# Fitting an antibody to a loop and two helices of Cas2

The binder in this story covers a patch built from a loop, two neighbouring helices and a little strand, where hydrophobic side chains lie beside exposed backbone. The patch belongs to the CRISPR-associated endoribonuclease Cas2 from a Chloroflexota bacterium, and the binder is an antibody Fv. Every structure and binding effect here comes from computation, not measurement.

The target: MRYLISYDLRAPNRDYERLYSALDGIGAKRVLESAWAVQVTNMGAAGIRDWVRQYTDDDDGVLVSPLQTDWAAWRAQVNINDV

The starting antibody: VH: QVQLQQSGPGLVKPSGTLSLTCAVSGASISSYDYWSWVRQSPGRGLEWIGGIHYDGETDYSPSLKSRVTMSVDQPKNQFSLHLTSVTAADTAVYYCARGEGQKQYWGQGTLVTVSS VL: DIQLTQSPSSLSVSVGDRVTITCRASQAILNFLAWYQQKPGKAPKLLLYAADILQSGVPSRFSGSGSGTDFTLTISSLQPEDFATYYCQHYFNGVFFGGGTKVEIK

Co-folded model of the target and the binder:
């Protein structure tokens, strides 16, 4: 199943390269500045959220939602169909 | 506390269908969890069969995909496994499990023997 | 498909020994690795996940390390209740188990 991962990183001077490298490592593709798409087997939204939170601060926001076939994007960095 | 209770016949004839049910207590099956079946045999060890996402979509092991179906009965808070065209190679202890990736909760196990 | 190779397949040890079990993945899996303990007639019990995170209620003598392809489960001082079979599992984009390591009394 494909999932959208979105976040609000609330420490503007903090280095989040660990987060970006981790998302890259699971094959996630960056769709927007703070939104990634990923294909996942054997995990649901809660499991993905909990994994992402290992790389964010407690005060950061994390949203994980399934991506169904009825999606639309404007100025996306990648086509979600290729995820 | 979450508990998984398995039920289903322990003896299945060759070419028949293996059918098992896992009843969930202490949590709702619609609570955005991932629900799985795993089997264990002396020759192959632990083998993931497949699982069900919270939205009802399924993932099946590639080696079993042609013979496996899974379903959720939300009113009964249960999920089920069906494996068709069984042979002696399908003799194993079958477990249901719950977990987002890793499996924190397991059913008690059901030995299913495929024999004439 | 990802293969997990556990070693050793069996281990003969005494109470109080330091036990080390390895799990090697056929390709990099980041930290998506779990460890289970299983006793005869029982379901597997989760010990660790994310390579090194201890599951709630598991004694601190169990620890995990590794990332990528090479992972280790360590029991710092074996207790009588730790004689069991141990399995590693990869759990992202597929579910694969290692062949197991039987830890038995010397």
């Amino acid at each position: 199943m494909r999932y959208l991962i979105s976040y609000d990183l609330r420490a503007p001077n903090r280095d989040y390269e660990r987060l970006y490298s981790a998302l890259d490592g699971i094959g996630a593709k960056r769709v927007l500045e703070s939104a990634w798409a990923v294909q996942v087997t054997n995990m649901g939204a809660a499991g993905i959220r909990d994994w992402v939170r290992q790389y964010t601060d407690d005060d950061d926001g994390v949203l994980v939602s399934p991506l169904q076939t009825d999606w639309a994007a404007w100025r996306a960095q990648v086509n979600i169909n290729d995820v | 506390q979450v508990q998984l209770q398995q039920s289903g016949p322990g003896l299945v004839k060759p070419s028949g269908t293996l059918s098992l049910t896992c009843a969930v207590s202490g949590a709702s099956i619609s609570s955005y969890d991932y629900w799985s079946w795993v089997r264990q045999s002396p020759g192959r060890g632990l083998e993931w069969i497949g699982g069900i996402h919270y939205d009802g979509e399924t993932d099946y092991s590639p080696s079993l995909k042609s013979r496996v179906t899974m379903s959720v009965d939300q009113p009964k808070n249960q999920f089920s496994l069906h494996l068709t065209s069984v042979t002696a190679a399908d003799t194993a202890v079958y477990y249901c499990a719950r977990g987002e990736g890793q499996k924190q909760y397991w059913g008690q196990g059901t030995l299913v023997t495929v024999s004439s | 498909d990802i293969q997990l190779t556990q070693s050793p397949s069996s281990l003969s040890v005494s109470v109080g020994d330091r036990v080390t079990i390895t799990c090697r993945a056929s390709q990099a899996i980041l930290n998506f690795l779990a460890w289970y303990q299983q006793k005869p007639g029982k379901a597997p019990k989760l010990l660790l996940y994310a390579a090194d995170i201890l599951q709630s209620g598991v004694p601190s003598r169990f620890s995990g390390s590794g990332s990528g392809t090479d992972f280790t489960l360590t029991i710092s001082s074996l207790q009588p209740e730790d004689f069991a079979t141990y399995y590693c599992q990869h759990y992202f984009n597929g579910v694969f188990f290692g062949g197991g390591t039987k830890v038995e009394i010397k």

Heavy-chain residues carry the prefix H:, light-chain residues carry L:, and residues without a prefix belong to the target. Numbering runs sequentially along each chain rather than following an antibody scheme.

At the outset, both chains meet the target loop from T41 to G44. The heavy chain also reaches M1 and Y3 on a strand, while the light chain lies against the helix residues G25, I26 and W51. Each step makes one or two swaps in the template, meaning the best design so far.

## Step 1: H:101 and L:91

The swaps are G to N at position H:101 and Y to S at position L:91. Both old residues, in the CDR3 loops, hydrogen-bond to N42 through their backbones. Do these swaps compromise predicted binding?

Yes, they do, and the template stays. The variant cannot be placed reliably on the target. Glycine may permit a backbone shape that asparagine strains, or the tyrosine ring may support its loop, but the effects cannot be separated.

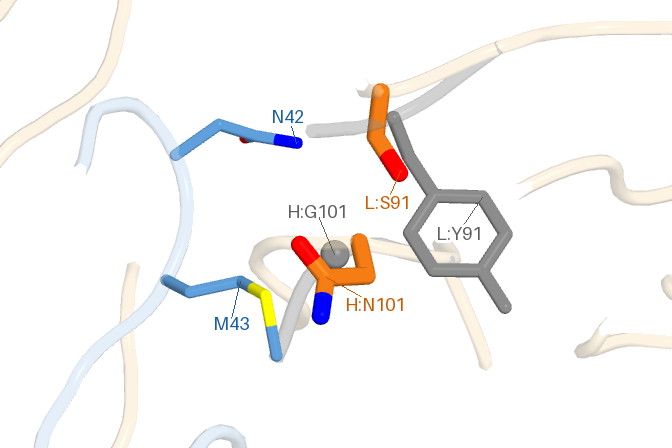
G to N at H:101 and Y to S at L:91, overlaid on the earlier pose near N42 and M43, with old side chains gray, new ones orange and target residues blue. Dashes in these pictures mark polar contacts in a single prediction; the text goes by what most predictions agree on, which may be fewer bonds.

## Step 2: L:50

This swap is A to Y at position L:50, in CDR-L2, where alanine only grazes Q54. Is the variant predicted to bind more strongly than the template?

Yes, and it becomes the template. L:Y50 rests against W51 and Q54 and hydrogen-bonds to the W51 backbone. A broad ring with a polar tip probably suits helix surface that alanine is too short to cover.

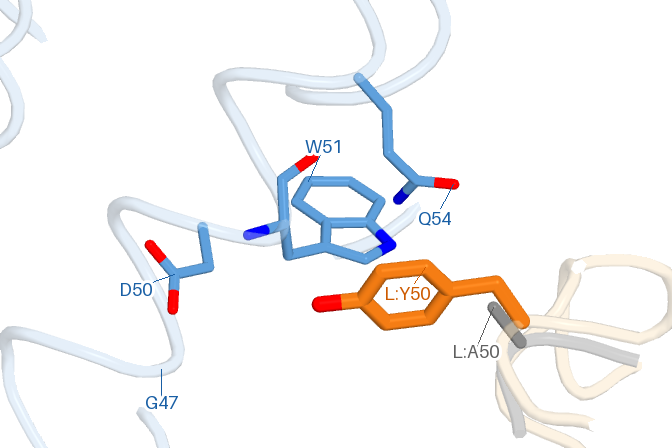
A to Y at L:50, with G47, D50, W51 and Q54.

## Step 3: H:53 and L:50

Next come H to D at position H:53 and Y to A at position L:50. The CDR-H2 histidine brushes Y3, M43 and G44, and the tyrosine sits on W51 and Q54. Would you expect a stronger or a weaker binder?

Much weaker, by the prediction, so neither swap is kept. No dependable pose emerges. Alanine undoes the previous gain, and a carboxylate near largely nonpolar neighbours may add to the cost.

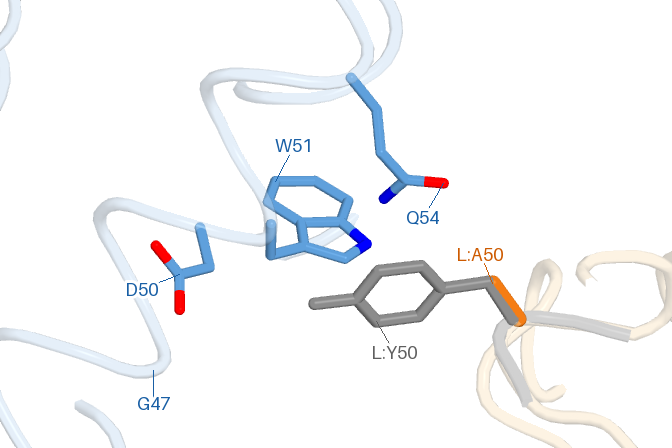
Y to A at L:50, overlaid on the earlier pose beside G47, D50, W51 and Q54.

## Step 4: H:102 and L:92

Here we have Q to F at position H:102 and F to L at position L:92. In the current template, neither CDR3 residue touches the target consistently. What happens to the computed favourability of binding?

It goes up, and both swaps enter the template. L:L92 settles against I26, and the L:G94 backbone gains a hydrogen bond to T41. H:F102 still has no lasting contact. Leucine is a natural partner for isoleucine, but this step alone cannot say which swap matters.

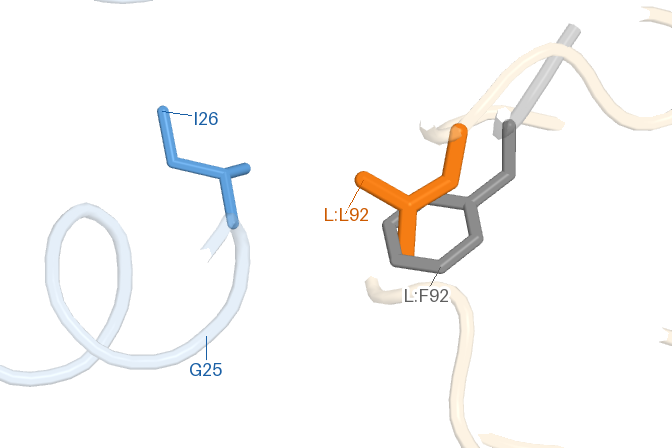
F to L at L:92, with G25 and I26.

## Step 5: H:101 and L:94

Two glycines change: G to A at position H:101 and G to L at position L:94. Their backbones hydrogen-bond to N42 and T41, respectively. Suppose someone claims this variant binds better. Should you agree?

No, it is predicted to bind worse and is dropped. H:A101 keeps only part of the bonding to N42, and L:L94 hardly reaches T41. New hydrogen bonds appear elsewhere, but packing on G47, W51 and N42 is lost. Side chains at one or both positions probably disturb closely fitted loops.

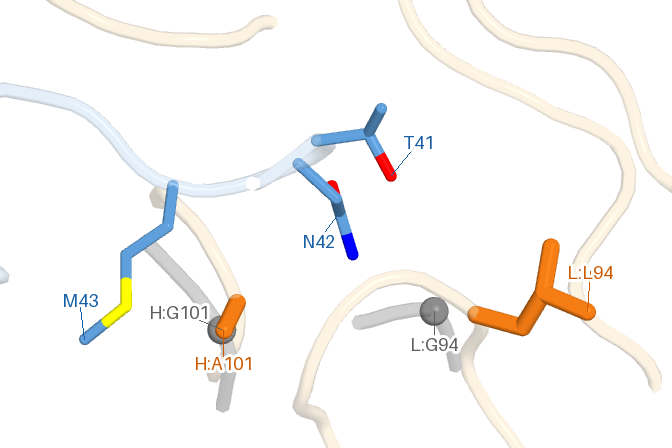
G to A at H:101 and G to L at L:94, with T41, N42 and M43.

## Step 6: L:50

The swap is Y to D at position L:50, replacing the ring that lies on W51 and Q54. Is this variant a stronger binder in the model?

No, it is weaker, and tyrosine stays. L:D50 touches Q54 and hydrogen-bonds to it, but leaves W51. A short polar side chain seems a poor exchange for aromatic packing.

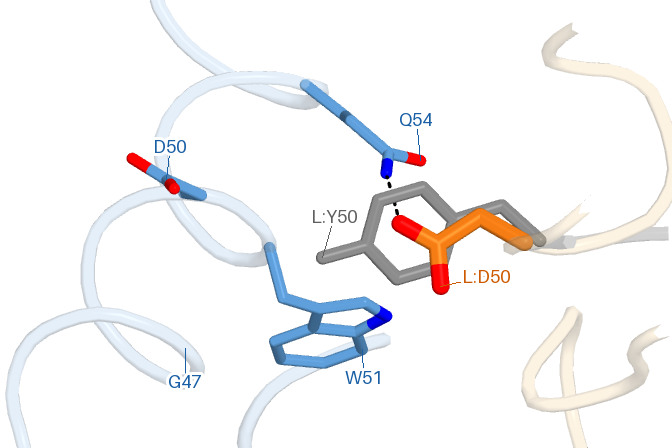
Y to D at L:50, with G47, D50, W51 and Q54.

## Step 7: L:92

Now L to F at position L:92 restores the original residue where leucine contacts I26. Would you call the expected result stronger or weaker?

Neither: predicted binding is comparable, and the template keeps leucine. Phenylalanine also leans on I26, so either hydrophobic side chain appears to serve. This points to H:F102 as the likelier source of the gain in step 4, though its contacts do not explain why.

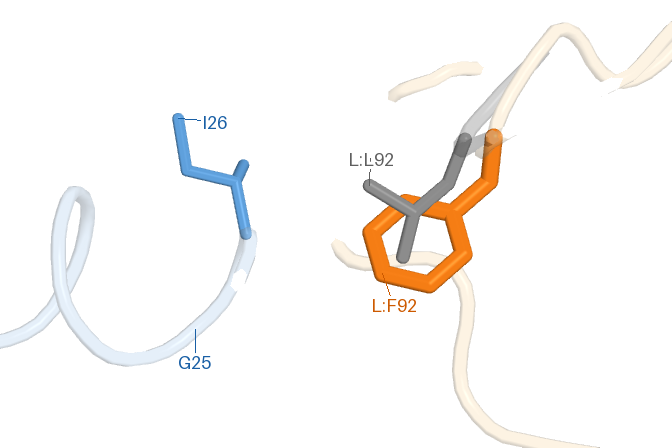
L to F at L:92, with G25 and I26.

## Step 8: H:100 and L:32

The swaps are E to N at position H:100 and F to L at position L:32. The CDR-H3 glutamate lies along M43, G44, A46 and G47, bonding to the backbones of G44 and G47. The CDR-L1 phenylalanine touches I26, M43 and W51. How does the computed favourability of binding respond?

It rises, and both swaps are carried forward. H:N100 keeps M43, G47 and the G44 backbone bond, while L:L32 keeps only W51. Meanwhile, H:D33 moves against G44 and hydrogen-bonds to the backbones of A45 and A46.

Aspartate suits the start of a helix, where backbone NH groups lack partners. The smaller residues may let it take that spot, although neither swap can be credited alone.

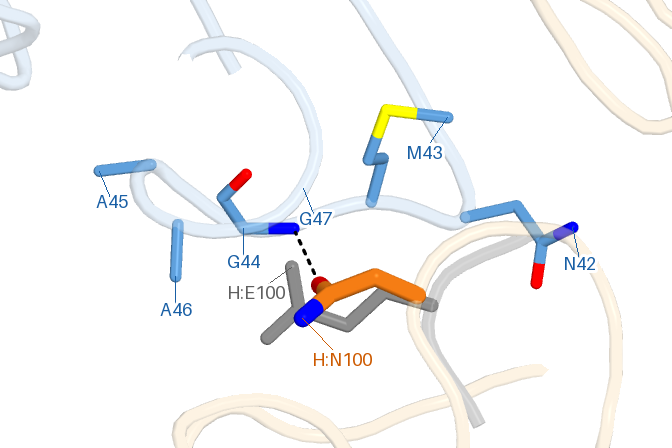
E to N at H:100, with the target stretch from N42 to G47.

## Step 9: H:55 and H:59

CDR-H2 receives D to S at position H:55 and D to E at position H:59. H:D55 has no regular contact, while H:D59 touches T41 and bonds to the N42 backbone. The claim is that this variant binds better: agree or disagree?

Agree, as far as the prediction goes, and this is the new template. H:E59 keeps the old contacts and adds a hydrogen bond to the M1 backbone. H:S55 stays clear of the target. H:Y34 loses its bond to the N42 backbone, and L:Y91 leaves M43. Glutamate's longer reach is a plausible explanation, but the serine could also contribute.

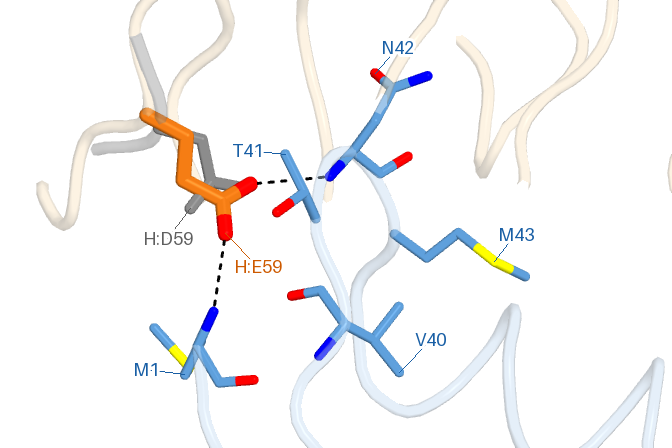
D to E at H:59, with M1, V40, T41, N42 and M43.

## Step 10: H:53 and H:100

Consider H to F at position H:53 and N to T at position H:100. Histidine rests on M1, while asparagine touches M43 and G47 and bonds to the G44 backbone. Does predicted binding suffer?

It does, and the template stands. H:F53 touches M1 and G44, but H:T100 retains only M43, and H:D33 loses its hold on G44, A45 and A46. Disruption at the start of that helix is the likely cost, whichever swap causes it.

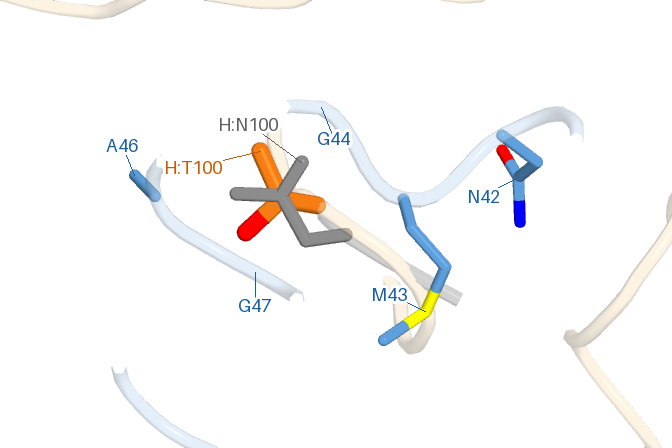
N to T at H:100, with N42, M43, G44, A46 and G47.

## Step 11: H:33 and L:50

The swaps are D to P at position H:33 and Y to E at position L:50. The CDR-H1 aspartate touches G44 and bonds to the A45 and A46 backbones. The tyrosine covers W51 and Q54 and bonds to the W51 backbone. Is the variant expected to beat the template?

No, it is predicted to be far weaker and is set aside. H:P33 still touches G44 but cannot accept the helix's hydrogen bonds with its side chain. L:E50 touches W51 and bonds to Q54. The pose shifts: H:Y34 trades packing on N42 for Y3, T41 and G44, and H:W48 leaves T41 and N42. Altering two anchors together probably unsettles the fit.

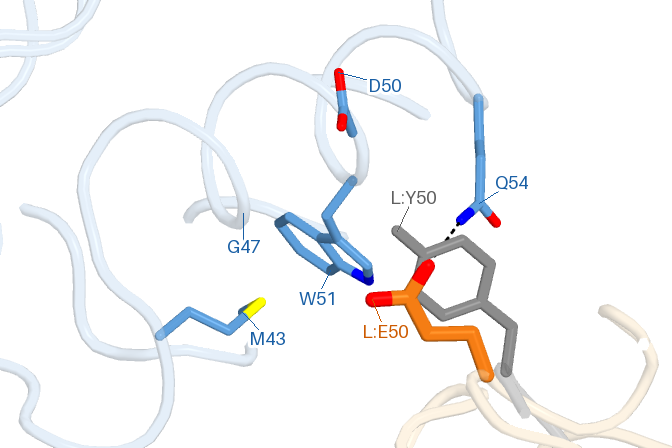
Y to E at L:50, with M43, G47, D50, W51 and Q54.

## Step 12: H:34 and H:36

CDR-H1 takes Y to W at position H:34 and S to D at position H:36. The tyrosine lies on N42 and M43, and the serine just brushes N42. Should this give a stronger or a weaker binder?

The model says weaker, so both swaps are dropped. Yet H:W34 adds contact with M1 and a bond to the M43 backbone, H:D36 bonds to N42, and L:Y91 regains M43. These contacts do not explain the decline. Crowding or the cost of burying a charge might.

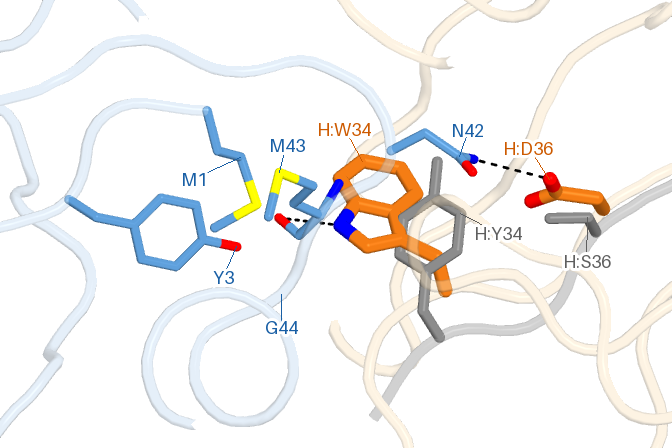
Y to W at H:34 and S to D at H:36, with M1, Y3, N42, M43 and G44.

## Step 13: H:59

The swap is E to P at position H:59, where glutamate touches T41 and bonds to the M1 and N42 backbones. What does this do to the computed favourability of binding?

It goes down, and glutamate stays. H:P59 makes no stable contact. H:E57 picks up a bond to the M1 backbone, but H:D33 lets go of G44, A45 and A46. Proline lacks the carboxylate and may also distort the local backbone.

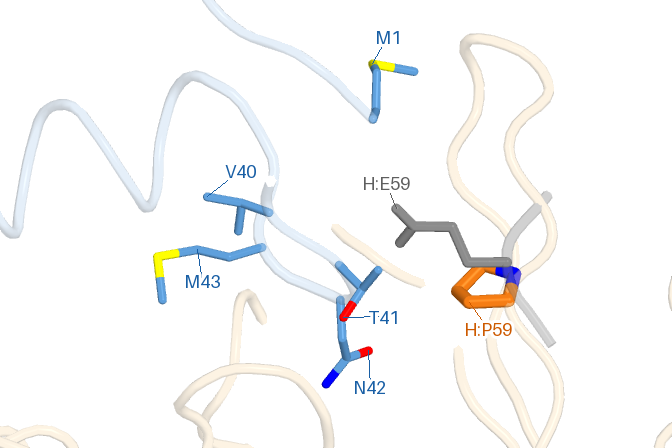
E to P at H:59, with M1, V40, T41, N42 and M43.

## Step 14: L:50

This time it is Y to R at position L:50, where tyrosine engages W51 and Q54. Would you agree with a claim that arginine binds better?

The prediction disagrees: binding is worse, and the template holds. L:R50 touches Q54 but loses W51, and a new bond from L:N93 to the T41 backbone does not compensate. Since both charges fare worse here, the ring's fit against W51 probably matters more than charge.

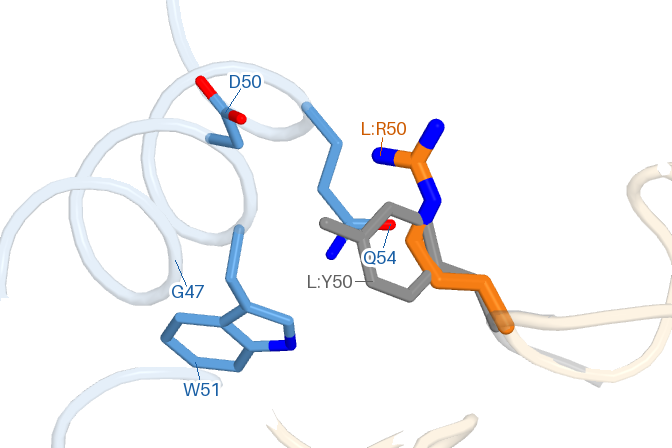
Y to R at L:50, with G47, D50, W51 and Q54.

## Step 15: L:31

The swap is N to M at position L:31, in CDR-L1. Asparagine hydrogen-bonds to W51 and Q54. Is predicted binding compromised?

Yes, severely, so asparagine stays. L:M31 finds no lasting contact, and neighbouring L:L30 comes away from W51. The small amide appears to pin this loop to the helix through bonds that methionine cannot replace.

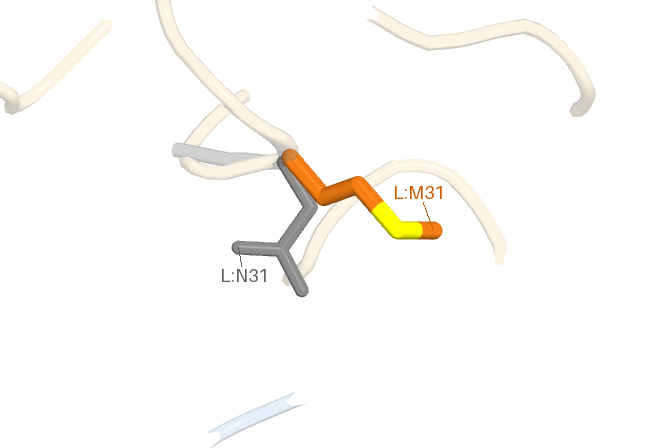
N to M at L:31, with the old binder overlaid on the new pose and no target residue near enough to draw.

## Step 16: H:33 and L:31

Here D to S at position H:33 accompanies N to M at position L:31. The aspartate engages G44, A45 and A46, and the asparagine bonds to W51 and Q54. Does the model rate this variant above the template?

No, predicted binding is much weaker, and nothing is kept. The variant has no trustworthy pose. Methionine already causes a large drop by itself, so we learn little about serine.

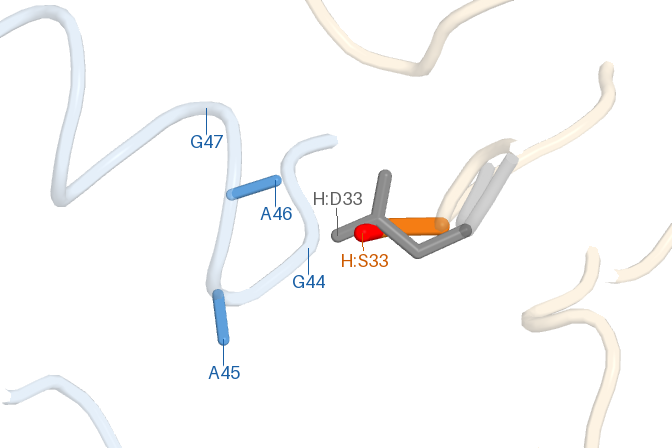
D to S at H:33, overlaid on the earlier pose beside G44, A45, A46 and G47.

## Step 17: H:101 and L:32

The swaps are G to S at position H:101 and L to A at position L:32. The glycine backbone bonds to N42, and the leucine sits against W51. Do you expect a stronger or a weaker binder?

Far weaker, according to the prediction, and the template is unchanged. The binding position becomes uncertain. Serine may crowd the approach to N42 and alanine may be too short for W51, but their shares are unknown.

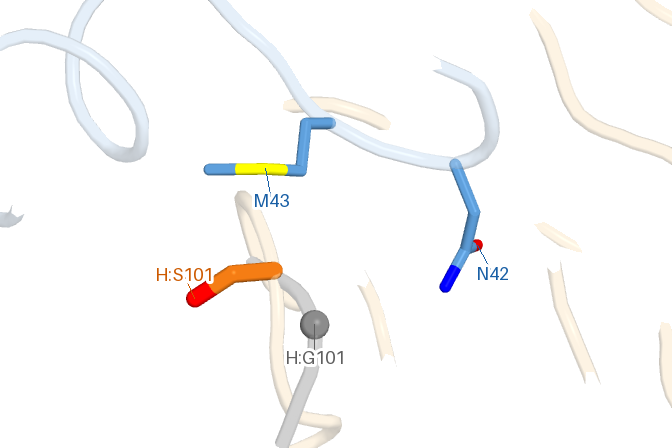
G to S at H:101, with N42 and M43.

## The resulting design

The best design is the template from step 9. It is predicted to bind far better than the starting antibody, with a confidently modelled interface. Its new residues are H:S55, H:E59, H:N100, H:F102, L:L32, L:Y50 and L:L92.

Its sequence: VH: QVQLQQSGPGLVKPSGTLSLTCAVSGASISSYDYWSWVRQSPGRGLEWIGGIHYSGETEYSPSLKSRVTMSVDQPKNQFSLHLTSVTAADTAVYYCARGNGFKQYWGQGTLVTVSS VL: DIQLTQSPSSLSVSVGDRVTITCRASQAILNLLAWYQQKPGKAPKLLLYYADILQSGVPSRFSGSGSGTDFTLTISSLQPEDFATYYCQHYLNGVFFGGGTKVEIK

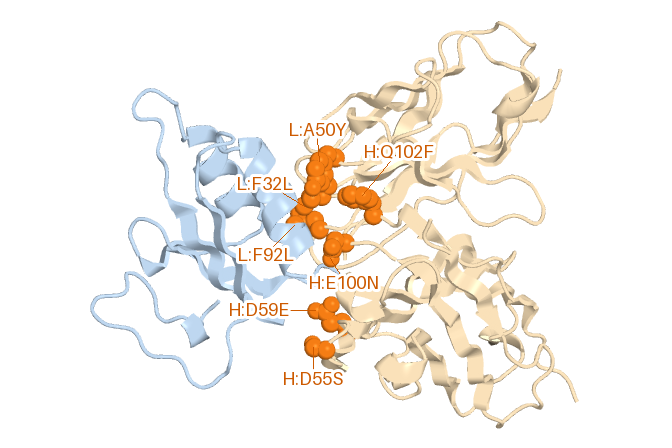
The whole final complex, with the target pale blue, the binder pale orange and side chains that differ from the start as orange spheres.

## What this target wants

On the helix bearing W51 and Q54, the predictions favour an aromatic ring with a polar tip at L:50 and a hydrogen-bonding amide at L:31, with leucines at L:30 and L:32 alongside. Alanine, aspartate and arginine at L:50, and especially methionine at L:31, are best avoided. Against I26, L:92 accepts leucine or phenylalanine.

Along the loop and the start of the following helix, they favour polar groups that reach exposed backbone: H:E59 for M1 and N42, H:N100 for G44, and H:D33 for A45 and A46. Avoid proline at H:59. H:F102 also seems worth keeping, despite having no steady contact.

Around N42, the predictions favour leaving the close fit alone, with glycine at H:101, tyrosine at H:34 and serine at H:36. Every variant that replaces them is predicted to bind worse, though always with a second swap present. On this surface, extra contacts alone do not guarantee better predicted binding.